# Fitting a minibinder to a helical ESAT-6-like protein

A helical surface that mixes greasy side chains with polar and charged ones poses a chemical problem: a binder must cover the hydrocarbon without stranding groups that need water or a partner. Here that surface belongs to an ESAT-6-like protein from Mycolicibacterium, and the binder has 66 residues. All structures and binding effects are model predictions, so experiments might show something different.

Target: MVDNSLRVNPDALVDGAQQLKNTHEELTALLTKVAAGQDSLRAVWTGSAASRANSNWSTLHDAFTAHIDQLADHAQDLHTAATAYRDRDQQSQAALDQQM

Starting binder: SLKSNIRILKRRRKIKKVLKRGLKEMLKILKEMKKDADDPDFAKDAPAYEEVKDAIEELLDKLSKQ

Here is the predicted structure of the unmutated complex.
């Protein structure tokens, strides 16, 4: 008999949260580097195509910043869920132990 | 809850897909800027272009490995 369909592993949720936090930090650092590079390119490279590209970059940068910040929120949500599952698992084990 | 955790995983996958698409579009824009440059000395300005291009490529690589 295999019972894998409903199992939740709180440690896996914490690992997922840590991965999202690590990804958020890496992407934030790289996005900051891209933004600084775009500013440097704008300072030395002009023309109508460069102006359109810089405007498109500004819109994309805002969208990426918002999405990267959502990774931090999702990491916190996973951490909260792991805590809740650990608490419920302890309550279920204690109730089971007391039935004898 | 399990439904809440499944929703989080689906949202993360959707966010990753959107980020990859946006980064690829940024690479396309950078290539268009390079093609449109009228400056015959663009190679002297290339360090800033290459730095941005390399950082975008690193972002794409890290997203693909997750």

Each candidate mutates the incumbent, the best binder so far, and is compared with it.

## Candidate 1

The predicted effect of L2->F/I29->L/Y49->Q on binding is neutral. Neither the starting binder nor this variant, altered in both helices, settles into a reliable position on the target, so there are no contacts to interpret. The start remains the incumbent.

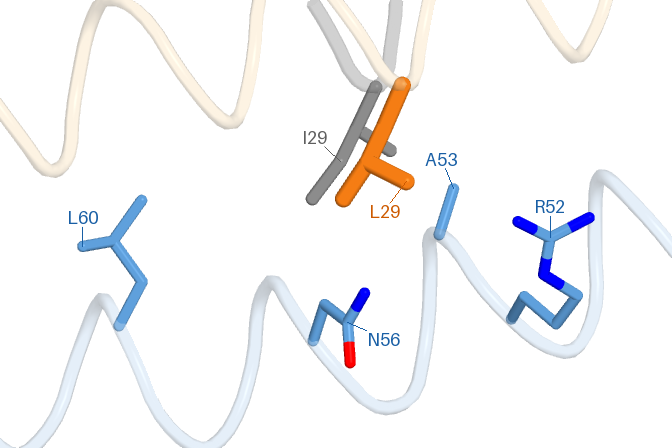
I29->L near target R52, A53, N56 and L60, with the old side chain gray, the new one orange and target residues blue. Here and below, any dashes link polar atoms that lie close in one sampled model; the discussion ignores those that don't recur across predictions.

## Candidate 2

Predicted binding improves after D45->N/L59->Y, and a defined complex appears. In the binder's second helix, Y59 lies against target L27, L30, F64 and H67, hydrogen bonding to the histidine. Tyrosine suits such a greasy patch with a polar edge. Binder N45 has no lasting contact, but its contribution cannot be separated. Both mutations are kept.

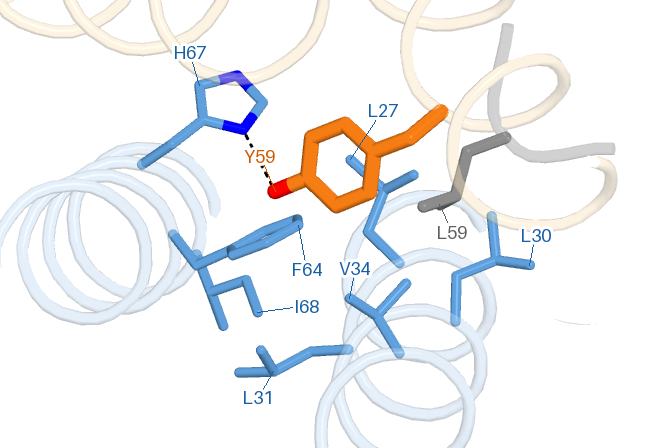
L59->Y with target L27, L30, F64 and H67.

## Candidate 3

R12->K/E32->P/K62->M likely makes a far looser binder than the incumbent. The model can no longer place it. Binder R12, E32 and K62 had formed salt bridges with target D77, R52 and E26, respectively. Two of those charges are gone, and proline may also disrupt the first helix.

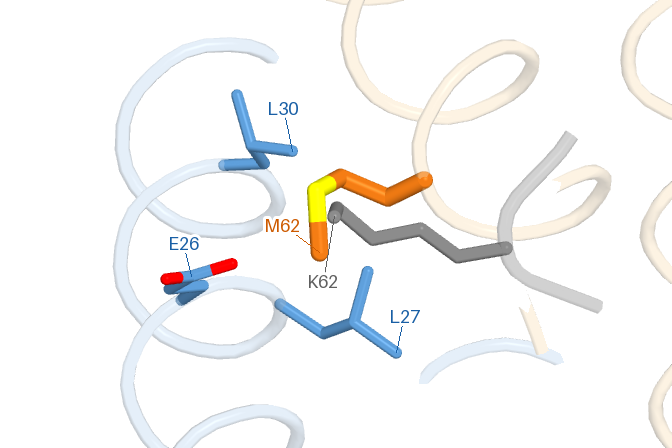
K62->M with target E26, L27 and L30.

## Candidate 4

When A55->L/E58->K/Y59->L is modeled, the complex is about as stable as before. Binder L55 rests more fully on target K33 and V34, while K58 still meets target L30. Binder L59 covers target L30, V34 and F64 but cannot hydrogen bond to H67. Gains and losses may cancel, and the incumbent stays.

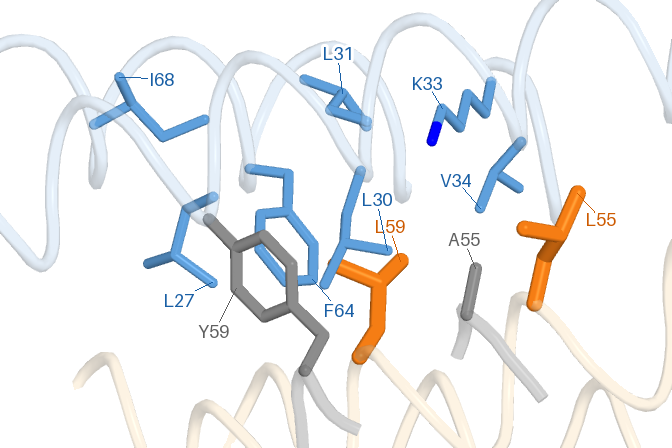
Y59->L and A55->L with target L30, K33, V34 and F64.

## Candidate 5

For predicted binding, I29->V/Y49->D/E58->Q is severely detrimental. No dependable complex remains. Binder I29 had nestled against target A49, R52 and A53, while Y49 grazed target L41 and E58 met target L30. A shorter valine or a carboxylate near leucine could each be costly.

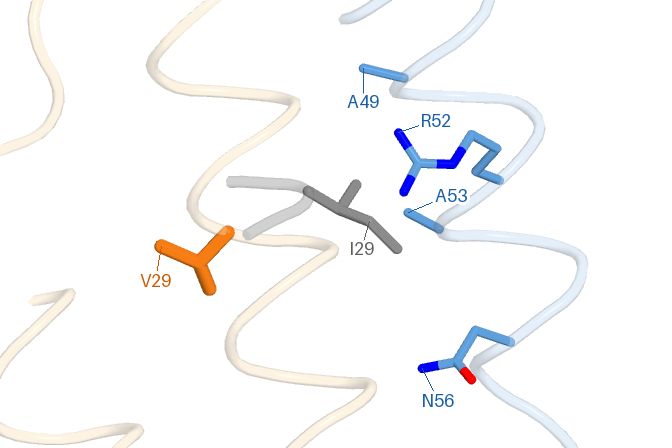
I29->V laid onto the earlier pose, with target A49, R52, A53 and N56.

## Candidate 6

One would expect K62->F/Q66->R to bind more weakly than the incumbent. Its placement becomes uncertain. Binder K62 had laid its hydrocarbon stem along target L27 and L30 while pairing with E26, a double role phenylalanine cannot fill. Binder Q66, at the chain's end, had hydrogen bonded to target H67.

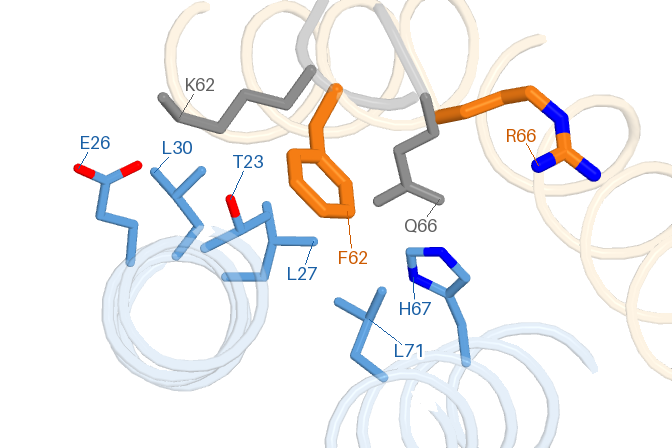
K62->F and Q66->R laid onto the earlier pose, with target E26, L27, L30 and H67.

## Candidate 7

The computed effect of L23->A on binding is favorable. In the binder's first helix, leucine had pressed against target L60 and F64, whereas alanine only brushes L60. Binder Y59 now also reaches target I68, suggesting that less bulk lets the helices seat better. This becomes the incumbent.

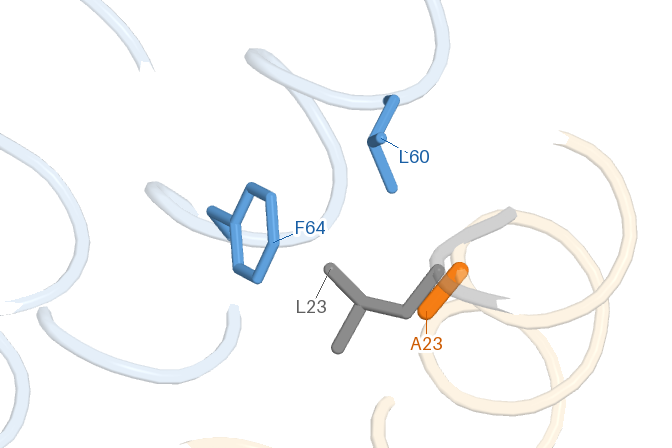
L23->A with target L60 and F64.

## Candidate 8

Modeled binding deteriorates sharply after I15->T/I29->Q/M33->Q. The binder loses its defined position. Its I15 had covered target A66 and H67, I29 the stretch from target A49 to N56, and M33 target W45. Making all three polar together may remove too much greasy surface from the first helix.

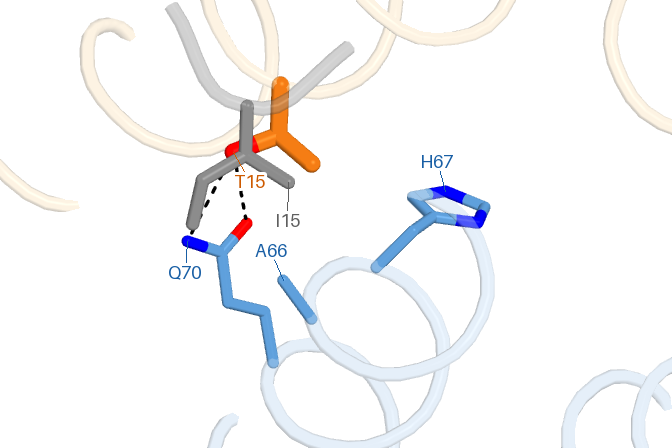
I15->T with target A66, H67 and Q70.

## Candidate 9

R12->I/V18->N/A48->T likely loosens binding greatly. No trustworthy pose emerges. Isoleucine cannot reproduce binder R12's salt bridge to target D77, and the other mutations put polar groups where binder V18 skimmed target A63 and binder A48 met target L41. The blame cannot be divided.

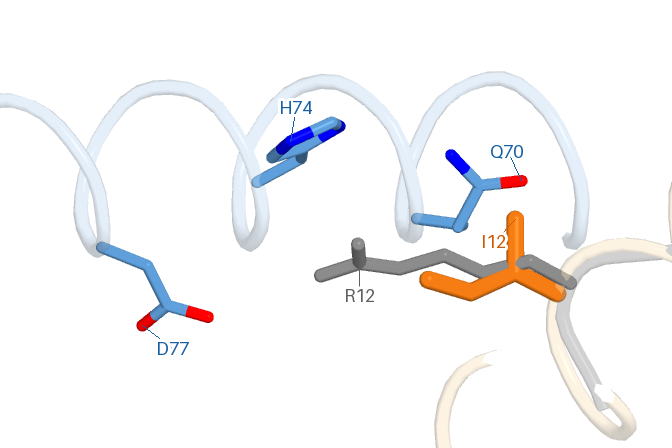
R12->I laid onto the earlier pose, with target Q70, H74 and D77.

## Candidate 10

When I29->Q/A48->T is modeled, the complex is strongly destabilized. Binder Q29 only grazes target N56, giving up isoleucine's contacts with A49, R52 and A53, and binder T48 leaves target L41. The pose shifts, and distant binder R12 loses target Q70, H74 and D77. Local changes can evidently travel along the interface.

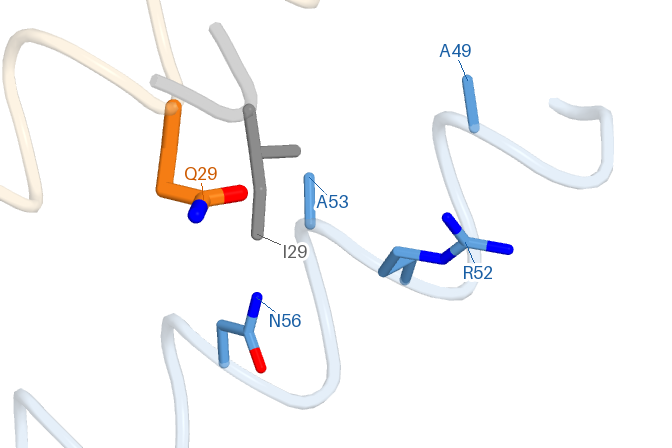
I29->Q with target A49, R52, A53 and N56.

## Candidate 11

For binding, I15->T/V18->N/I29->Q is predicted to be detrimental. Binder T15 gains a hydrogen bond to target Q70, but N18 finds no stable partner and Q29 again merely skims target N56. The new bond apparently cannot repay the lost nonpolar contact.

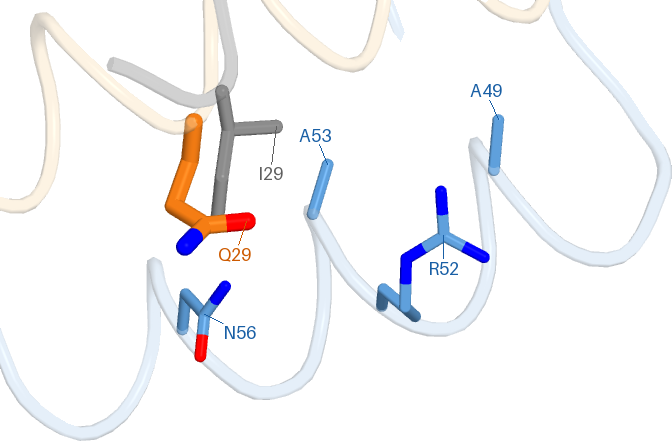
I29->Q beside target A49, R52, A53 and N56.

## Candidate 12

One would expect Q66->S to bind more weakly than the incumbent. The binder's terminal glutamine lightly touches target T23, L27, H67 and L71, and serine seems too short to reach them. Binder R12 gains a hydrogen bond to target H74, yet the mutation is not kept.

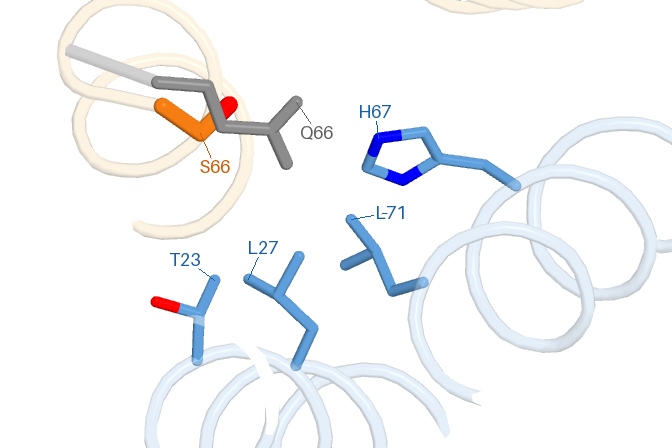
Q66->S with target T23, L27, H67 and L71.

## Candidate 13

The predicted effect of I15->T/M33->Q/Y59->M is favorable, and all three carry forward. In a shifted pose, binder T15 hydrogen bonds to target Q70 and H74. Binder Q33 keeps methionine's contact with target W45 and adds a hydrogen bond to Q38. Flexible binder M59 gives up target H67 and I68 but fits among L27, L30, L31 and F64.

Target D77 now pairs with binder R11 instead of R12. Candidate 8 shares the first two mutations, so their value appears to depend on what accompanies them.

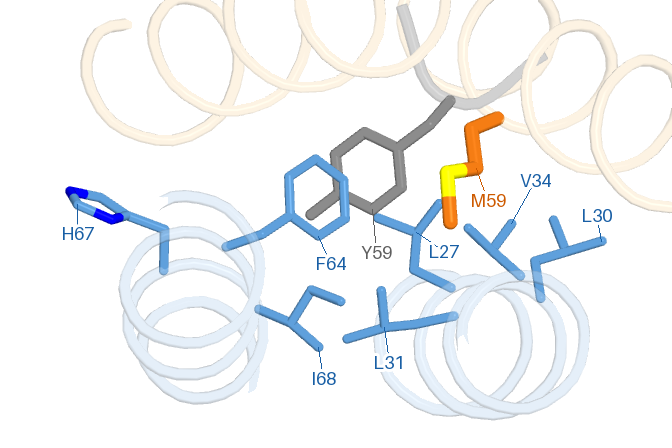
Y59->M with target L27, L30, L31 and F64.

## Candidate 14

Computed binding remains comparable after F42->L/Y49->I/V52->I. Removing these aromatic rings from the binder's second helix reduces contact with target W45, while binder I49 and I52 both reach target L41. This looks like an even exchange of hydrophobic surface, and the incumbent stands.

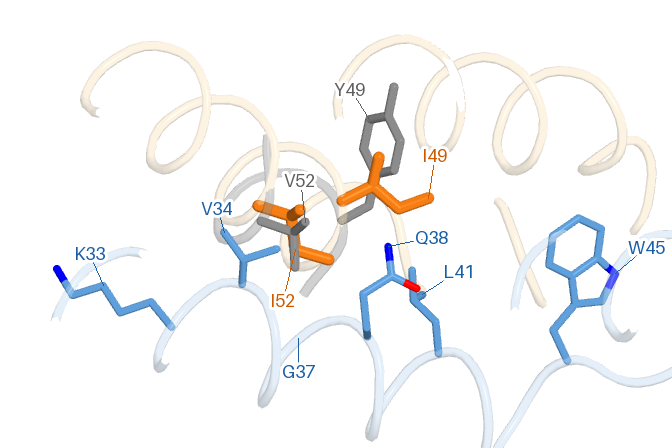
V52->I and Y49->I with target V34, G37, L41 and W45.

## Candidate 15

S4->G/R12->I/A55->N likely makes a tighter binder, and becomes the incumbent. Binder R12 had touched only target L20, whereas I12 also meets H74 and L78. Binder N55 settles against target L30 and K33, and position 4 remains out of contact. Binder R11 loses its salt bridge to target D77.

Unlike in candidate 9, isoleucine replaces an arginine that has already lost its acidic partner, which may explain why the swap fits here.

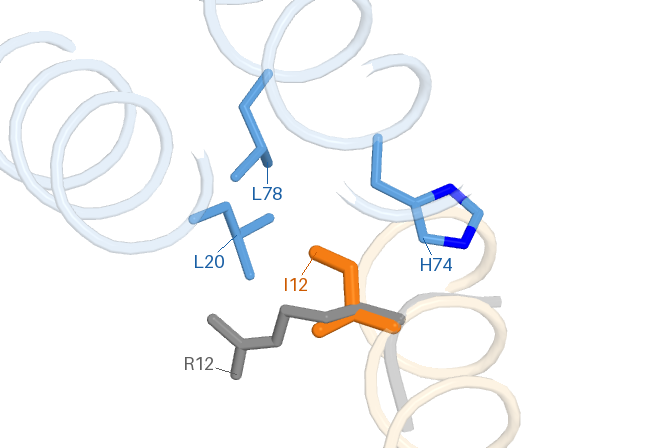
R12->I with target L20, H74 and L78.

## Candidate 16

When N5->P/I29->Q/V52->I is modeled, stability is essentially unaffected. Binder P5 trades a hydrogen bond to target Y85 for nonpolar contact with L13 and Y85, and binder I52 extends to target Q38 and L41. Binder Q29 now hydrogen bonds to target N56, perhaps why glutamine is tolerated in this pose. None is kept.

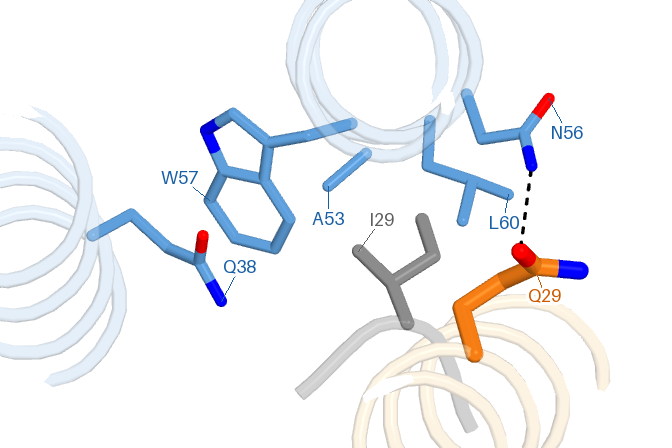
I29->Q with target A53, N56 and L60.

## Candidate 17

For predicted binding, K3->L/I8->L is neutral. Binder position 3 stays clear of the target, and binder L8 meets target D77 and L78 just as its isomer did. The incumbent is retained.

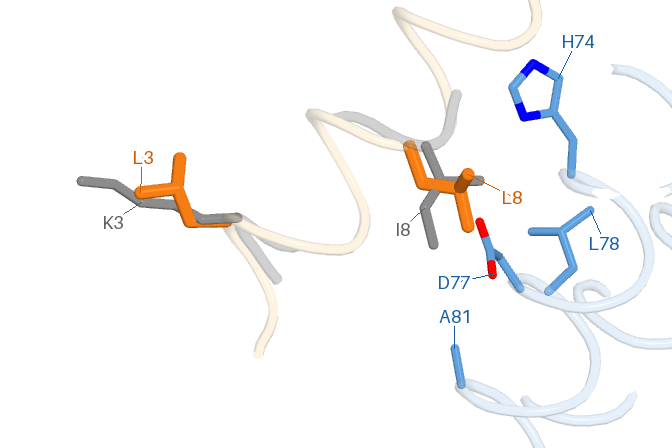
I8->L and K3->L with target H74, D77, L78 and A81.

## Candidate 18

One would expect N45->F to bind about as tightly as the incumbent. Either binder side chain rests against target V44, so the ring finds no new partner, while binder K34 loses touch with target W45. The mutation is left behind.

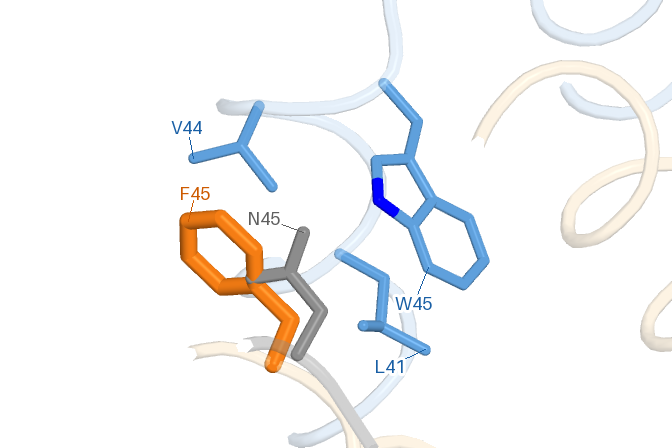
N45->F with target L41, V44 and W45.

## What this target wants

The best design is candidate 15, with a well-defined modeled interface and far better predicted binding than the start. It carries S4->G/R12->I/I15->T/L23->A/M33->Q/D45->N/A55->N/L59->M.

Final binder: SLKGNIRILKRIRKTKKVLKRGAKEMLKILKEQKKDADDPDFAKNAPAYEEVKDNIEEMLDKLSKQ

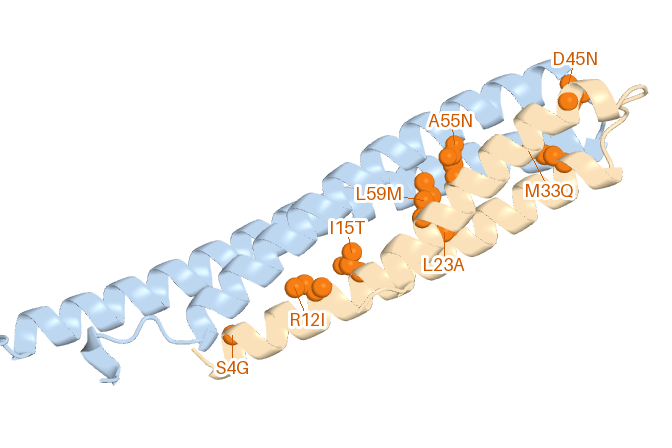
The final complex, with the target pale blue, the binder pale orange and side chains that differ from the start as orange spheres.

The predictions favor a hydrophobic center: binder L19, M26 and M59 surround target F64, with M59 also covering L27, L30, L31 and V34. Binder position 23 does better with alanine than leucine. Toward one end, aliphatic binder I8 and I12 cover target L78. Toward the other, binder F42 and Y49 flank target W45, though aliphatic replacements are tolerated.

Polar side chains are favored where they have partners: binder T15 with target Q70 and H74, binder Q33 with target Q38, and binder K62 with target E26. Most of these mutations arrive in groups, so individual credit is uncertain.

The predictions argue against shortening binder Q66 and, less directly, against removing the charge at binder position 62, proline at 32, asparagine at 18 or threonine at 48. Isoleucine is the safer choice at binder position 29, where glutamine is tolerated only in a pose that gives it a hydrogen bond.